# Mutating an antibody Fv against a bacterial SMI1/KNR4 family protein

The binder covers a mostly helical surface on a bacterial SMI1/KNR4 family protein. The site includes a largely nonpolar patch, several glutamates and arginines, and a loop bearing a proline and a glutamine.

Target sequence: MTGDQLTLPAPLREAHDGGFDYDGGDGIDFEPYDAFLTLAETAEWWQAWSGNPSMDGVDFRIFGQDGTGGLAACWLVRPGEPIERQPVVFLGSEGEMSVVARDLAAYLWLLADGFGPMEATMWPQHEHRPRPDARRTTIAERYAPQARQTAPEVIEAARAEFPDFEPFIESLCH

Starting heavy and light variable domains: VH: QVQLVQSGAEVKKPGASVKVSCKASGYTFTDYVIHWVRQAPGQGLEWMGYIYPGSGLTKYNEKFRGKATMTSDTSASTAYMELSSLRSDDTAVYYCARNNDFDLEFHYWGQGTTVTVSS VL: DIVMTQSPSTLSASVGDRVTITCKASQDIEEHLAWYQQKPGKAPKLLISDATNLESGVPSRFSGSGSGTEFTLTISSLQPDDFATYFCQQQFDTVYTFGQGTKLEIK

Computed backbone of the complex, before any changes:
């Protein structure tokens, strides 16, 4: 990968700026990176997580982690589409996984409503309530006014569009 | 190739209305907002608002609320901006414009439509 | 609304000159500023995005700098094709605003 391929899209970087506060479980448990992981780092993580030494992870662009070491990534599932149009996924340290947003526009609104990748993956089984974030709402309105929706709507739409995500990931594990 | 082609020049009397069209081609019309920008003779540029054709969502600069109405026809890939109760100070060139995904700058512009309001 | 103030309003210069146009924002807009060029009877043309990023096909004699509240557009050696009006625009807020323009005229 070149350095340009590791650069985060500006809306993603802006939405992540200032970091997140876990707030005893009422906030967001997420540590965003300043760039996508390199191909070597991605392959190493996937091999450890999946138990599959053949995994190179080239279909994923990892941009952050939760406090347990679960990773969030863009999943390059739509051929020829730019990274901003790819779904966002979470792969939890204990095997929890989900498509959390159908694209970057939806992810901005997920964050604006107080859900990070881990909180979205655990919803609705874990109680986590929408909590609008004024700064991130302004960012989402600026970049994606057309995609305004609540975090539950983001999560439900993403899961409905990609029902095969979990079977696909499981097929890669050993 | 993204193109925005606007309707021709209009001459109107005070109190009339005018509807300017902006026909889009070279992309999926419902995926991008269309902005409208005004330029009075010898003056600068003023952002009037936008429409998102996919849902009909609009946002207006408050200066133009009640003066301008933005609509679209998705089957014709065409955005419209209607000006009501025209006054002589509505004389201007009106542009439609489009940004790229997640870029906020106006990368594509229509050629402009001159609206002249005179008695 | 965020007010964008350009200076000077009119600038007279000769081919080969270096010129600088300034744009000031009424509040911190980070790097969310664009520069446009407009020739008479034509639509504006995007020159610079995000304060410093030169658009494809724009000559390298154009450059942008600044962040926060103060921004500059520089043309290092004027060519005949550069005599036009220049506008800055902020896109930090959801109500976009332009500077009043700077007309660059042949001396």
């Amino acid at each position: 990968m070149t350095g340009d391929q590791l650069t985060l899209p500006a809306p993603l970087r802006e939405a992540h700026d200032g970091g997140f506060d876990y707030d005893g479980g009422d906030g967001i448990d997420f540590e965003p990176y300043d760039a996508f992981l390199t191909l070597a780092e991605t392959a190493e993580w996937w091999q450890a997580w999946s138990g599959n030494p053949s995994m190179d992870g080239v279909d994923f662009r990892i941009f952050g982690q939760d406090g347990t070491g679960g990773l969030a990534a863009c999943w390059l599932v739509r051929p020829g589409e730019p990274i901003e149009r790819q779904p966002v996924v979470f792969l939890g340290s204990e095997g929890e996984m989900s498509v959390v947003a159908r694209d970057l526009a939806a992810y901005l609104w997920l964050l604006a409503d107080g859900f990070g990748p881990m909180e979205a993956t655990m919803w609705p089984q874990h109680e986590h309530r929408p909590r609008p974030d004024a700064r991130r709402t302004t960012i989402a309105e600026r970049y994606a006014p057309q995609a305004r929706q609540t975090a539950p709507e983001v999560i439900e739409a993403a899961r409905a569009e990609f029902p095969d995500f979990e079977p696909f990931i499981e097929s890669l594990c050993h | 190739q993204v193109q925005l082609v606007q309707s021709g020049a209009e001459v109107k009397k005070p109190g009339a209305s005018v509807k300017v069209s902006c026909k889009a081609s070279g992309y999926t019309f419902t995926d991008y907002v269309i902005h409208w920008v005004r330029q009075a003779p010898g003056q600068g540029l003023e952002w009037m608002g936008y429409i998102y054709p996919g849902s009909g969502l609009t946002k207006y600069n408050e200066k133009f609320r009640g003066k301008a109405t933005m609509t679209s026809d998705t089957s014709a890939s065409t955005a419209y901006m209607e000006l009501s109760s025209l006054r002589s100070d509505d004389t201007a060139v009106y542009y439609c414009a489009r940004n790229n995904d997640f870029d906020l700058e106006f990368h594509y512009w229509g050629q402009g439509t001159t609206v002249t309001v005179s008695s | 609304d965020i007010v964008m103030t350009q200076s000077p309003s009119t600038l007279s210069a000769s081919v080969g000159d270096r010129v600088t146009i300034t744009c000031k924002a009424s509040q911190d807009i980070e790097e969310h500023l664009a520069w446009y060029q407009q020739k008479p009877g034509k639509a504006p043309k995007l020159l610079i995005s995000d304060a410093t990023n030169l658009e494809s096909g724009v000559p390298s004699r154009f450059s942008g700098s600044g962040s926060g509240t103060e921004f500059t557009l520089t043309i290092s050696s004027l060519q005949p094709d550069d005599f036009a009006t220049y506008f800055c625009q902020q896109q930090f807020d959801t109500v976009y605003t332009f500077g009043q323009g700077t007309k660059l005229e042949i001396k």

Every structure here, and every gain, loss or tie, is computed rather than measured. Residues are numbered sequentially along each chain, not by an antibody scheme.

At the start, heavy CDR-H3 lies against the nonpolar patch around target Y143, and CDR-H2 covers target P145 and Q146. Two heavy aspartates pair with target R85, while the light chain meets target E14, E141 and R142. This design is the first running best.

## Heavy F to E at position 102

Would this mutant hurt the binder's grip on the target?

Result: Yes, it is predicted to weaken binding. Heavy F102, in CDR-H3, nestles among target P11, E84, L104, A105 and Y143. The mutant cannot be placed reliably, so its contacts are unknown, but a carboxylate probably suits neither the nonpolar patch nor nearby target E84. F102 stays.

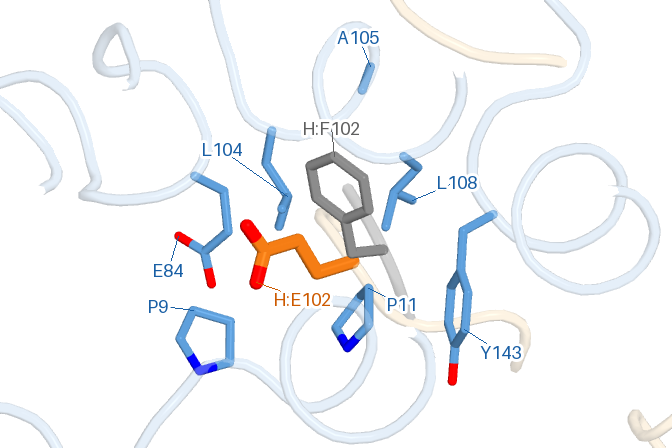
Heavy F (gray) to E (orange) at position 102, overlaid on the earlier pose, with target residues including P11, E84, L104 and Y143 in blue. Dashes in these pictures mark polar contacts in a single prediction; the description keeps to bonds found in a majority of the models.

## Light Y to R at position 96

Could this mutation boost affinity for the target?

Result: No, it is expected to reduce binding. Light Y96, in CDR-L3, only grazes target R142. The mutant has no dependable bound structure, though repulsion between the two arginines is a plausible cause. Y96 stays.

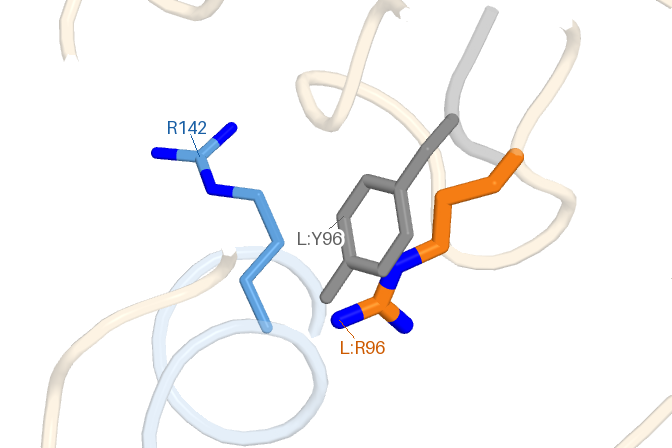
Light Y to R at position 96, with target R142.

## Heavy S to N at position 55

Is the effect on affinity enhancing, neutral or detrimental?

Result: Enhancing, by prediction. Heavy S55, in CDR-H2, makes no lasting contact, whereas N55 just reaches target Q146. The longer amide may suit this polar neighbour, although so light a touch explains little. N55 joins the running best.

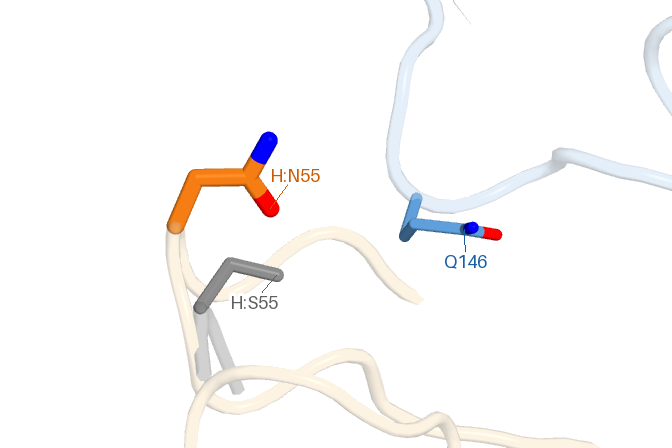
Heavy S to N at position 55, with target Q146.

## Heavy V to L at position 33

Would you expect this mutation to destabilise the complex?

Result: No, the modelled complex is stabilised. Heavy V33, in CDR-H1, brushes target Q146, while L33 brushes both P145 and Q146. Leucine's extra carbon may improve the fit against the target loop. L33 is carried forward with N55.

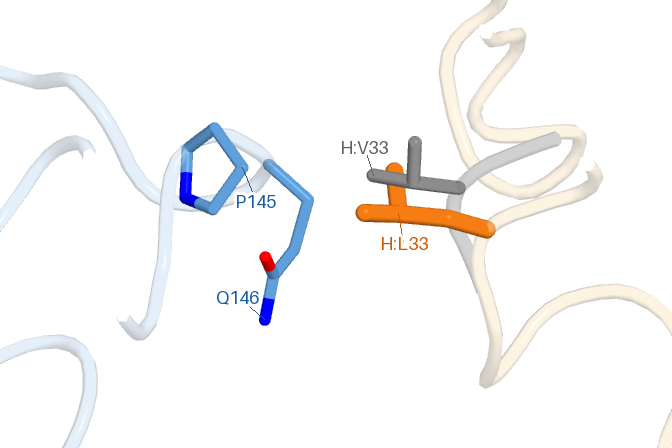
Heavy V to L at position 33, with target P145 and Q146.

## Heavy L to S at position 57

Does this mutation leave binding intact?

Result: Yes, predicted binding is essentially untouched. Heavy L57, in CDR-H2, rests against target Q146 in the running best. The small serine gives up that contact, and light E31 comes close to the similarly charged target E14. The leucine's packing appears dispensable, but without a gain the running best stands.

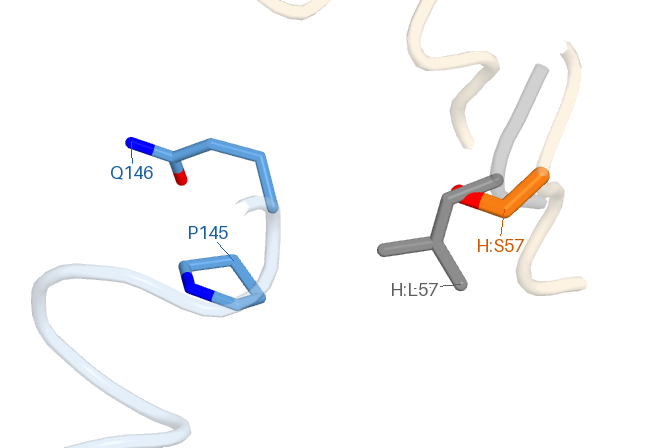
Heavy L to S at position 57, with target P145 and Q146.

## Heavy Y to I at position 52 and heavy L to W at position 104

This pair would impair recognition of the target: true or false?

Result: True, predicted recognition is severely impaired. Heavy Y52, in CDR-H2, lies against target Q146, and I52 meets P145 too. In CDR-H3, heavy W104 keeps the leucine's contacts with target R142 and Y143 and adds a hydrogen bond to the R142 backbone.

Elsewhere, heavy Y32 gains a hydrogen bond to target R85 and heavy L33 settles on target P145, but heavy L57 leaves target Q146 and light T94 leaves target E141. These exchanges do not readily explain so large a drop, and neither mutation can be blamed alone. Both are dropped.

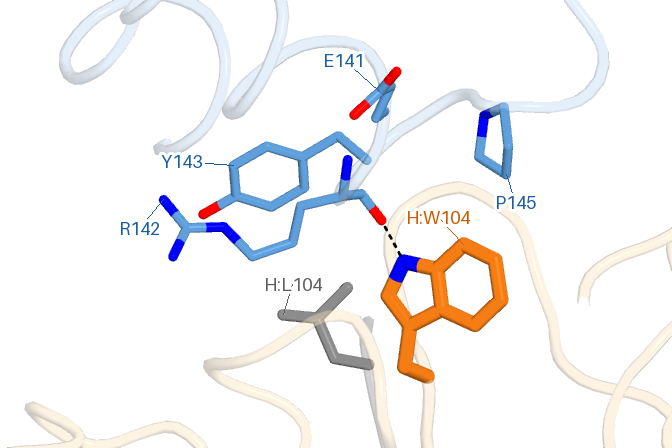
Heavy L to W at position 104, with target E141, R142, Y143 and P145.

## Heavy Y to K at position 50 and heavy D to T at position 101

Would these mutations loosen the binder's hold?

Result: Yes, computed binding is much weaker. Heavy Y50, in CDR-H2, sits against target P145, and heavy D101, in CDR-H3, forms a salt bridge with target R85. The mutant's placement is uncertain. It removes both a ring suited to proline and a charge suited to arginine, and their shares of the loss cannot be separated. Neither mutation is kept.

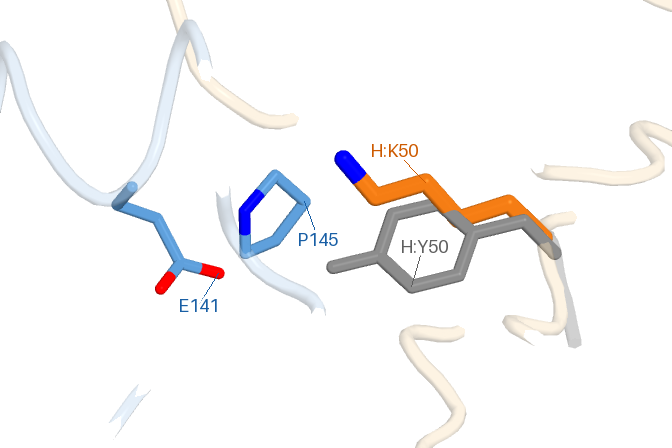
Heavy Y to K at position 50, overlaid on the earlier pose, with target E141 and P145.

## Heavy F to N at position 102 and light F to D at position 92

Could this pair strengthen binding?

Result: No, it is predicted to reduce binding sharply. Heavy F102 occupies the nonpolar patch, while light F92, in CDR-L3, leans on target R142 and makes a backbone hydrogen bond to it. No trustworthy pose emerges once both rings give way to small polar groups, plausibly because hydrophobic packing is lost. The running best stands.

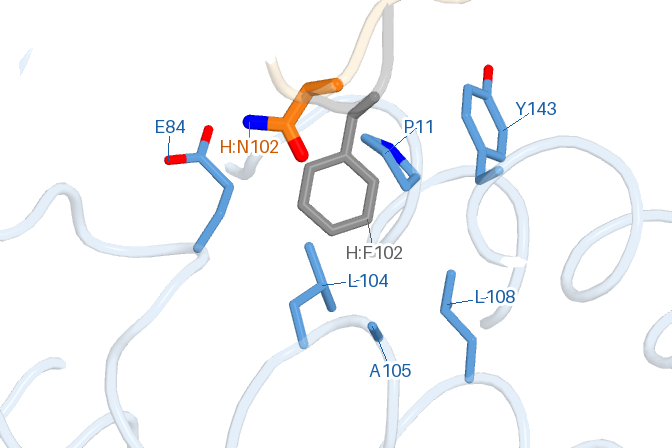
Heavy F to N at position 102, overlaid on the earlier pose, with target P11, E84, L104, A105, L108 and Y143.

## Light F to D at position 92

How would you classify this mutation alone: enhancing, neutral or detrimental?

Result: Neutral for predicted affinity. Light D92 keeps the backbone hydrogen bond to target R142 and trades ring packing for a salt bridge with it. Light E31 also approaches target E14. The tie points to heavy N102 as the likelier cause of the preceding loss. Light F92 stays.

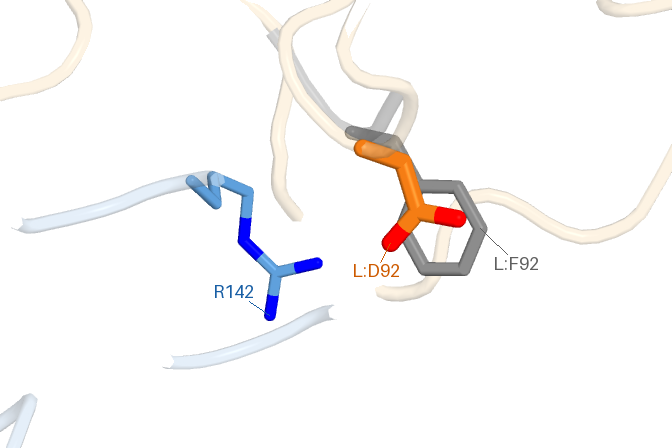
Light F to D at position 92, with target R142.

## Heavy D to P at position 31 and heavy F to L at position 102

Would you expect this pair to make the complex less stable?

Result: No, computed stability stays about the same. Heavy P31, in CDR-H1, loses the aspartate's salt bridge with target R85. Heavy L102 lets go of target P11 but still meets E84, L104, A105 and Y143, and light H32 gains a hydrogen bond to target E14. Leucine seems to preserve enough nonpolar contact, though opposing effects could be cancelling. Neither mutation is adopted.

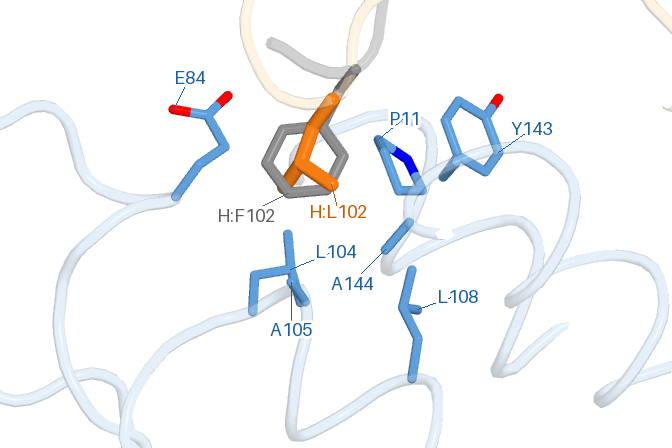
Heavy F to L at position 102, with target residues including P11, E84, L104, A105 and Y143.

## Heavy L to I at position 57

Is binding preserved in this mutant?

Result: Yes, it is predicted to be about the same. Heavy I57 only skims target Q146, where leucine packs against it. Like the serine mutant, this suggests that close packing here matters little. L57 stays.

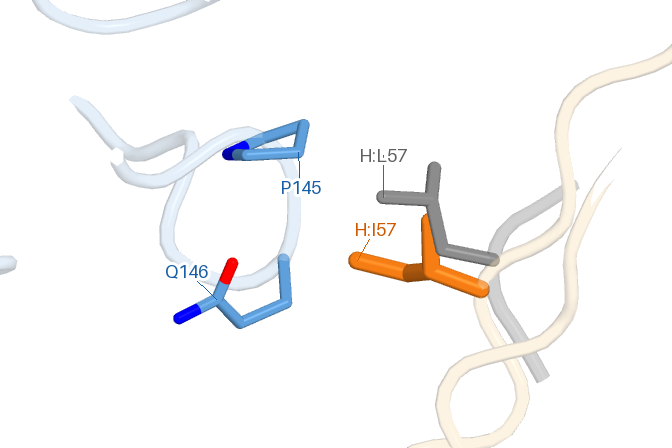
Heavy L to I at position 57, with target P145 and Q146.

## Heavy L to D at position 104

This mutation would impair recognition: true or false?

Result: True, modelled recognition is impaired. Heavy L104 lies across target R142 and Y143, whereas D104 keeps only R142 and forms no salt bridge with it. Heavy L57 also loses its packing on target Q146, and light E31 nears target E14. A short, charged side chain probably covers the tyrosine poorly. The leucine stays.

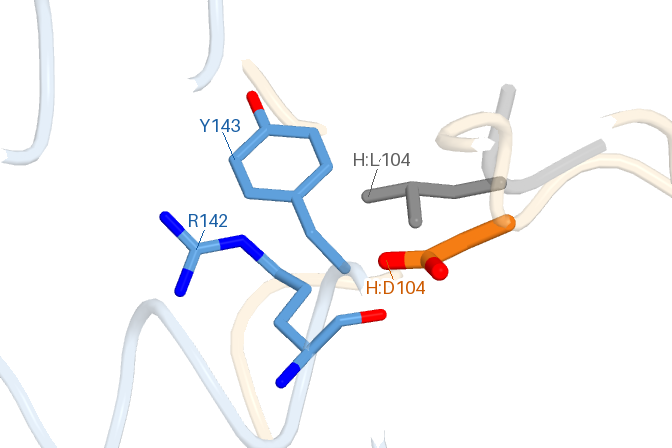
Heavy L to D at position 104, with target R142 and Y143.

## Heavy F to Y at position 102

Would this mutant weaken the binder's grip?

Result: No, binding is expected to hold steady. Heavy Y102 retains all the phenylalanine's partners and adds hydrogen bonds to the backbone of target E84 and A105, while light E31 draws near target E14. The new bonds may only repay the cost of taking the hydroxyl out of water. F102 stays.

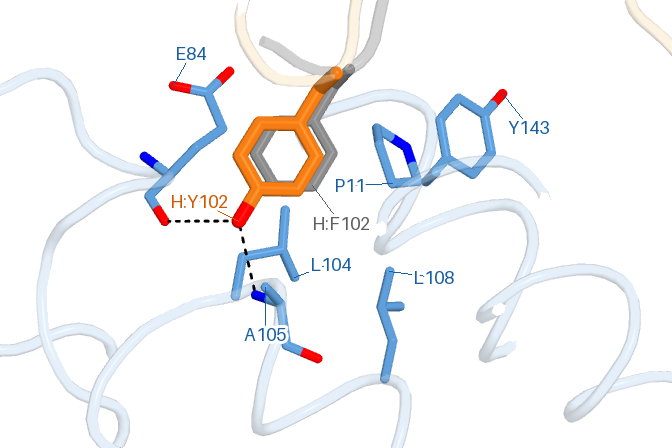
Heavy F to Y at position 102, with target P11, E84, L104, A105, L108 and Y143.

## Heavy D to E at position 103 and light F to Q at position 92

Could these mutations raise affinity?

Result: Yes, they boost predicted binding. Neither aspartate nor glutamate at heavy 103, in CDR-H3, touches the target consistently. Light Q92 keeps the backbone hydrogen bond to target R142 but loses the ring's packing. Heavy L57 gains contact with target P145, and light H32 hydrogen bonds to target E14, although light E31 also nears that acid.

A small resettling of the interface may explain the gain, which cannot be assigned to either mutation. Both enter the running best, alongside heavy L33 and N55.

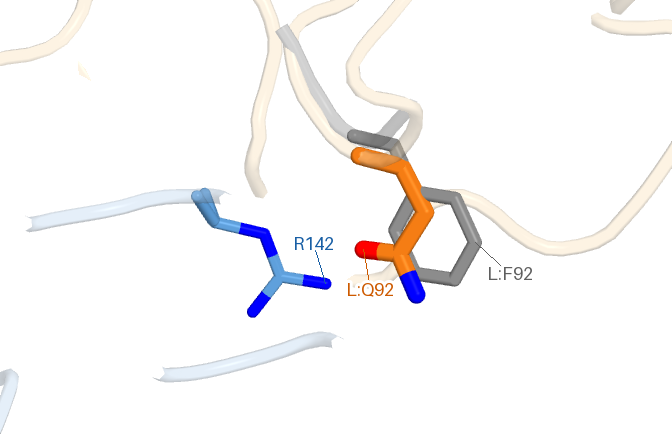
Light F to Q at position 92, with target R142.

## Heavy D to G at position 101

Is this mutation enhancing, neutral or detrimental for affinity?

Result: Neutral, as computed. Glycine removes the salt bridge from heavy D101 to target R85 and supplies no stable contact in its place. The bridge may be worth little because water competes for both charges. This casts suspicion on heavy K50 in the earlier pair, though threonine at 101 is never tested alone. D101 stays.

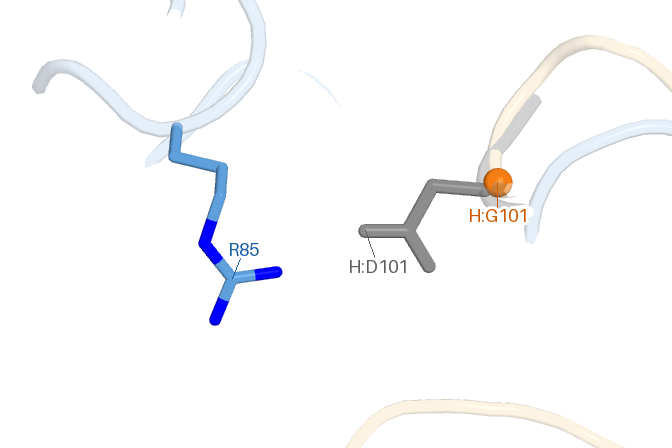
Heavy D to G at position 101, with target R85.

## Heavy F to L at position 102 and light H to Q at position 32

Would you expect these mutations to destabilise the complex?

Result: No, predicted stability stays level. Here heavy L102 reaches all the phenylalanine's partners, including target P11. In CDR-L1, light Q32 keeps histidine's hydrogen bond to target E14 and replaces its packing on target R142 with another hydrogen bond. Heavy L33 closes on target P145, and light E31 moves away from target E14. Each replacement seems to do a similar job to the original, and the running best stands.

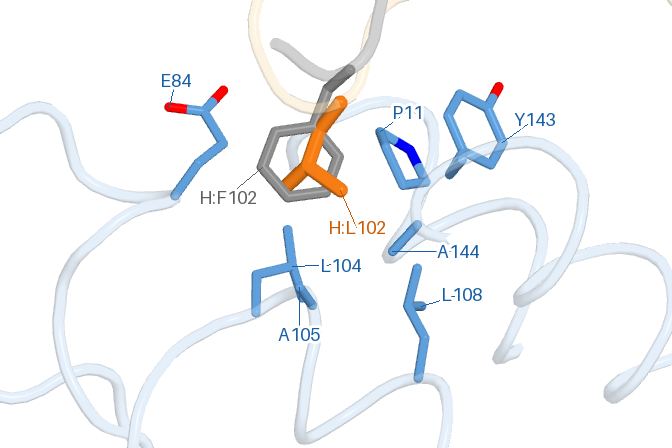
Heavy F to L at position 102, with target residues including P11, E84, L104, A105 and Y143.

## Heavy L to V at position 33

Does returning to valine leave binding intact?

Result: No, it greatly impairs predicted binding. Heavy L33 only grazes target P145. V33 actually packs against that proline, while heavy L57 loses its contact with it. The contacts do not account for the size of the loss, but the direction agrees with the earlier comparison at this position. Leucine may help arrange the neighbouring binder loops, and it stays.

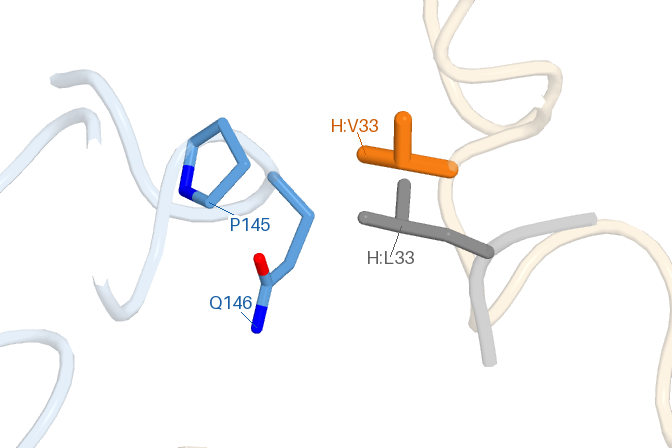
Heavy L to V at position 33, with target P145 and Q146.

## The overall best design

The best design carries heavy V to L at position 33, S to N at position 55 and D to E at position 103, plus light F to Q at position 92. Its predicted binding is far better than that of the start, and its interface is modelled with confidence.

Final sequences: VH: QVQLVQSGAEVKKPGASVKVSCKASGYTFTDYLIHWVRQAPGQGLEWMGYIYPGNGLTKYNEKFRGKATMTSDTSASTAYMELSSLRSDDTAVYYCARNNDFELEFHYWGQGTTVTVSS VL: DIVMTQSPSTLSASVGDRVTITCKASQDIEEHLAWYQQKPGKAPKLLISDATNLESGVPSRFSGSGSGTEFTLTISSLQPDDFATYFCQQQQDTVYTFGQGTKLEIK

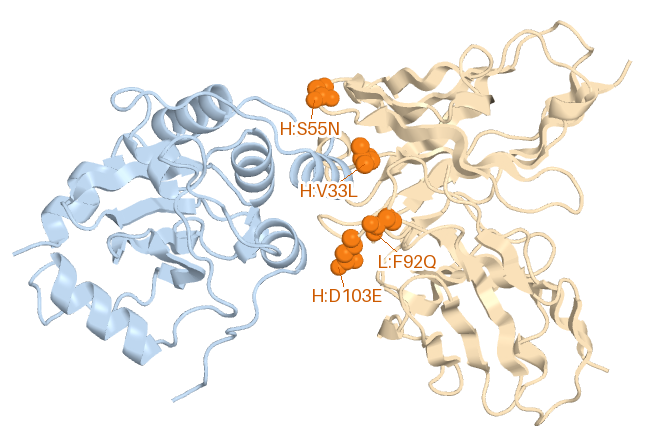
The whole final complex, with the target pale blue, the binder pale orange and the side chains that differ from the start as orange spheres.

## What this target wants from a binder

The predictions favour hydrophobic side chains in CDR-H3. Heavy 102 covers target P11, E84, L104, A105 and Y143, where phenylalanine and tyrosine serve about equally, as does leucine in the pairs tried. At heavy 104, leucine suits target R142 and Y143.

At the target's P145 and Q146 loop, the favoured design retains heavy Y50 and Y52, although neither is varied alone. Leucine beats valine at heavy 33 and asparagine beats serine at heavy 55, despite their faint contacts.

Other positions are more forgiving. Heavy 57 accepts serine or isoleucine, and either salt bridge to target R85 appears individually dispensable. Light 92 makes its backbone bond to target R142 with aromatic, acidic or amide side chains, and glutamine is favoured there together with heavy E103. At light 32, histidine or glutamine can hydrogen bond to target E14.

The predictions argue against acids at heavy 102 or 104, arginine at light 96 and probably asparagine at heavy 102. They also disfavour heavy I52 combined with W104, and heavy K50 combined with T101.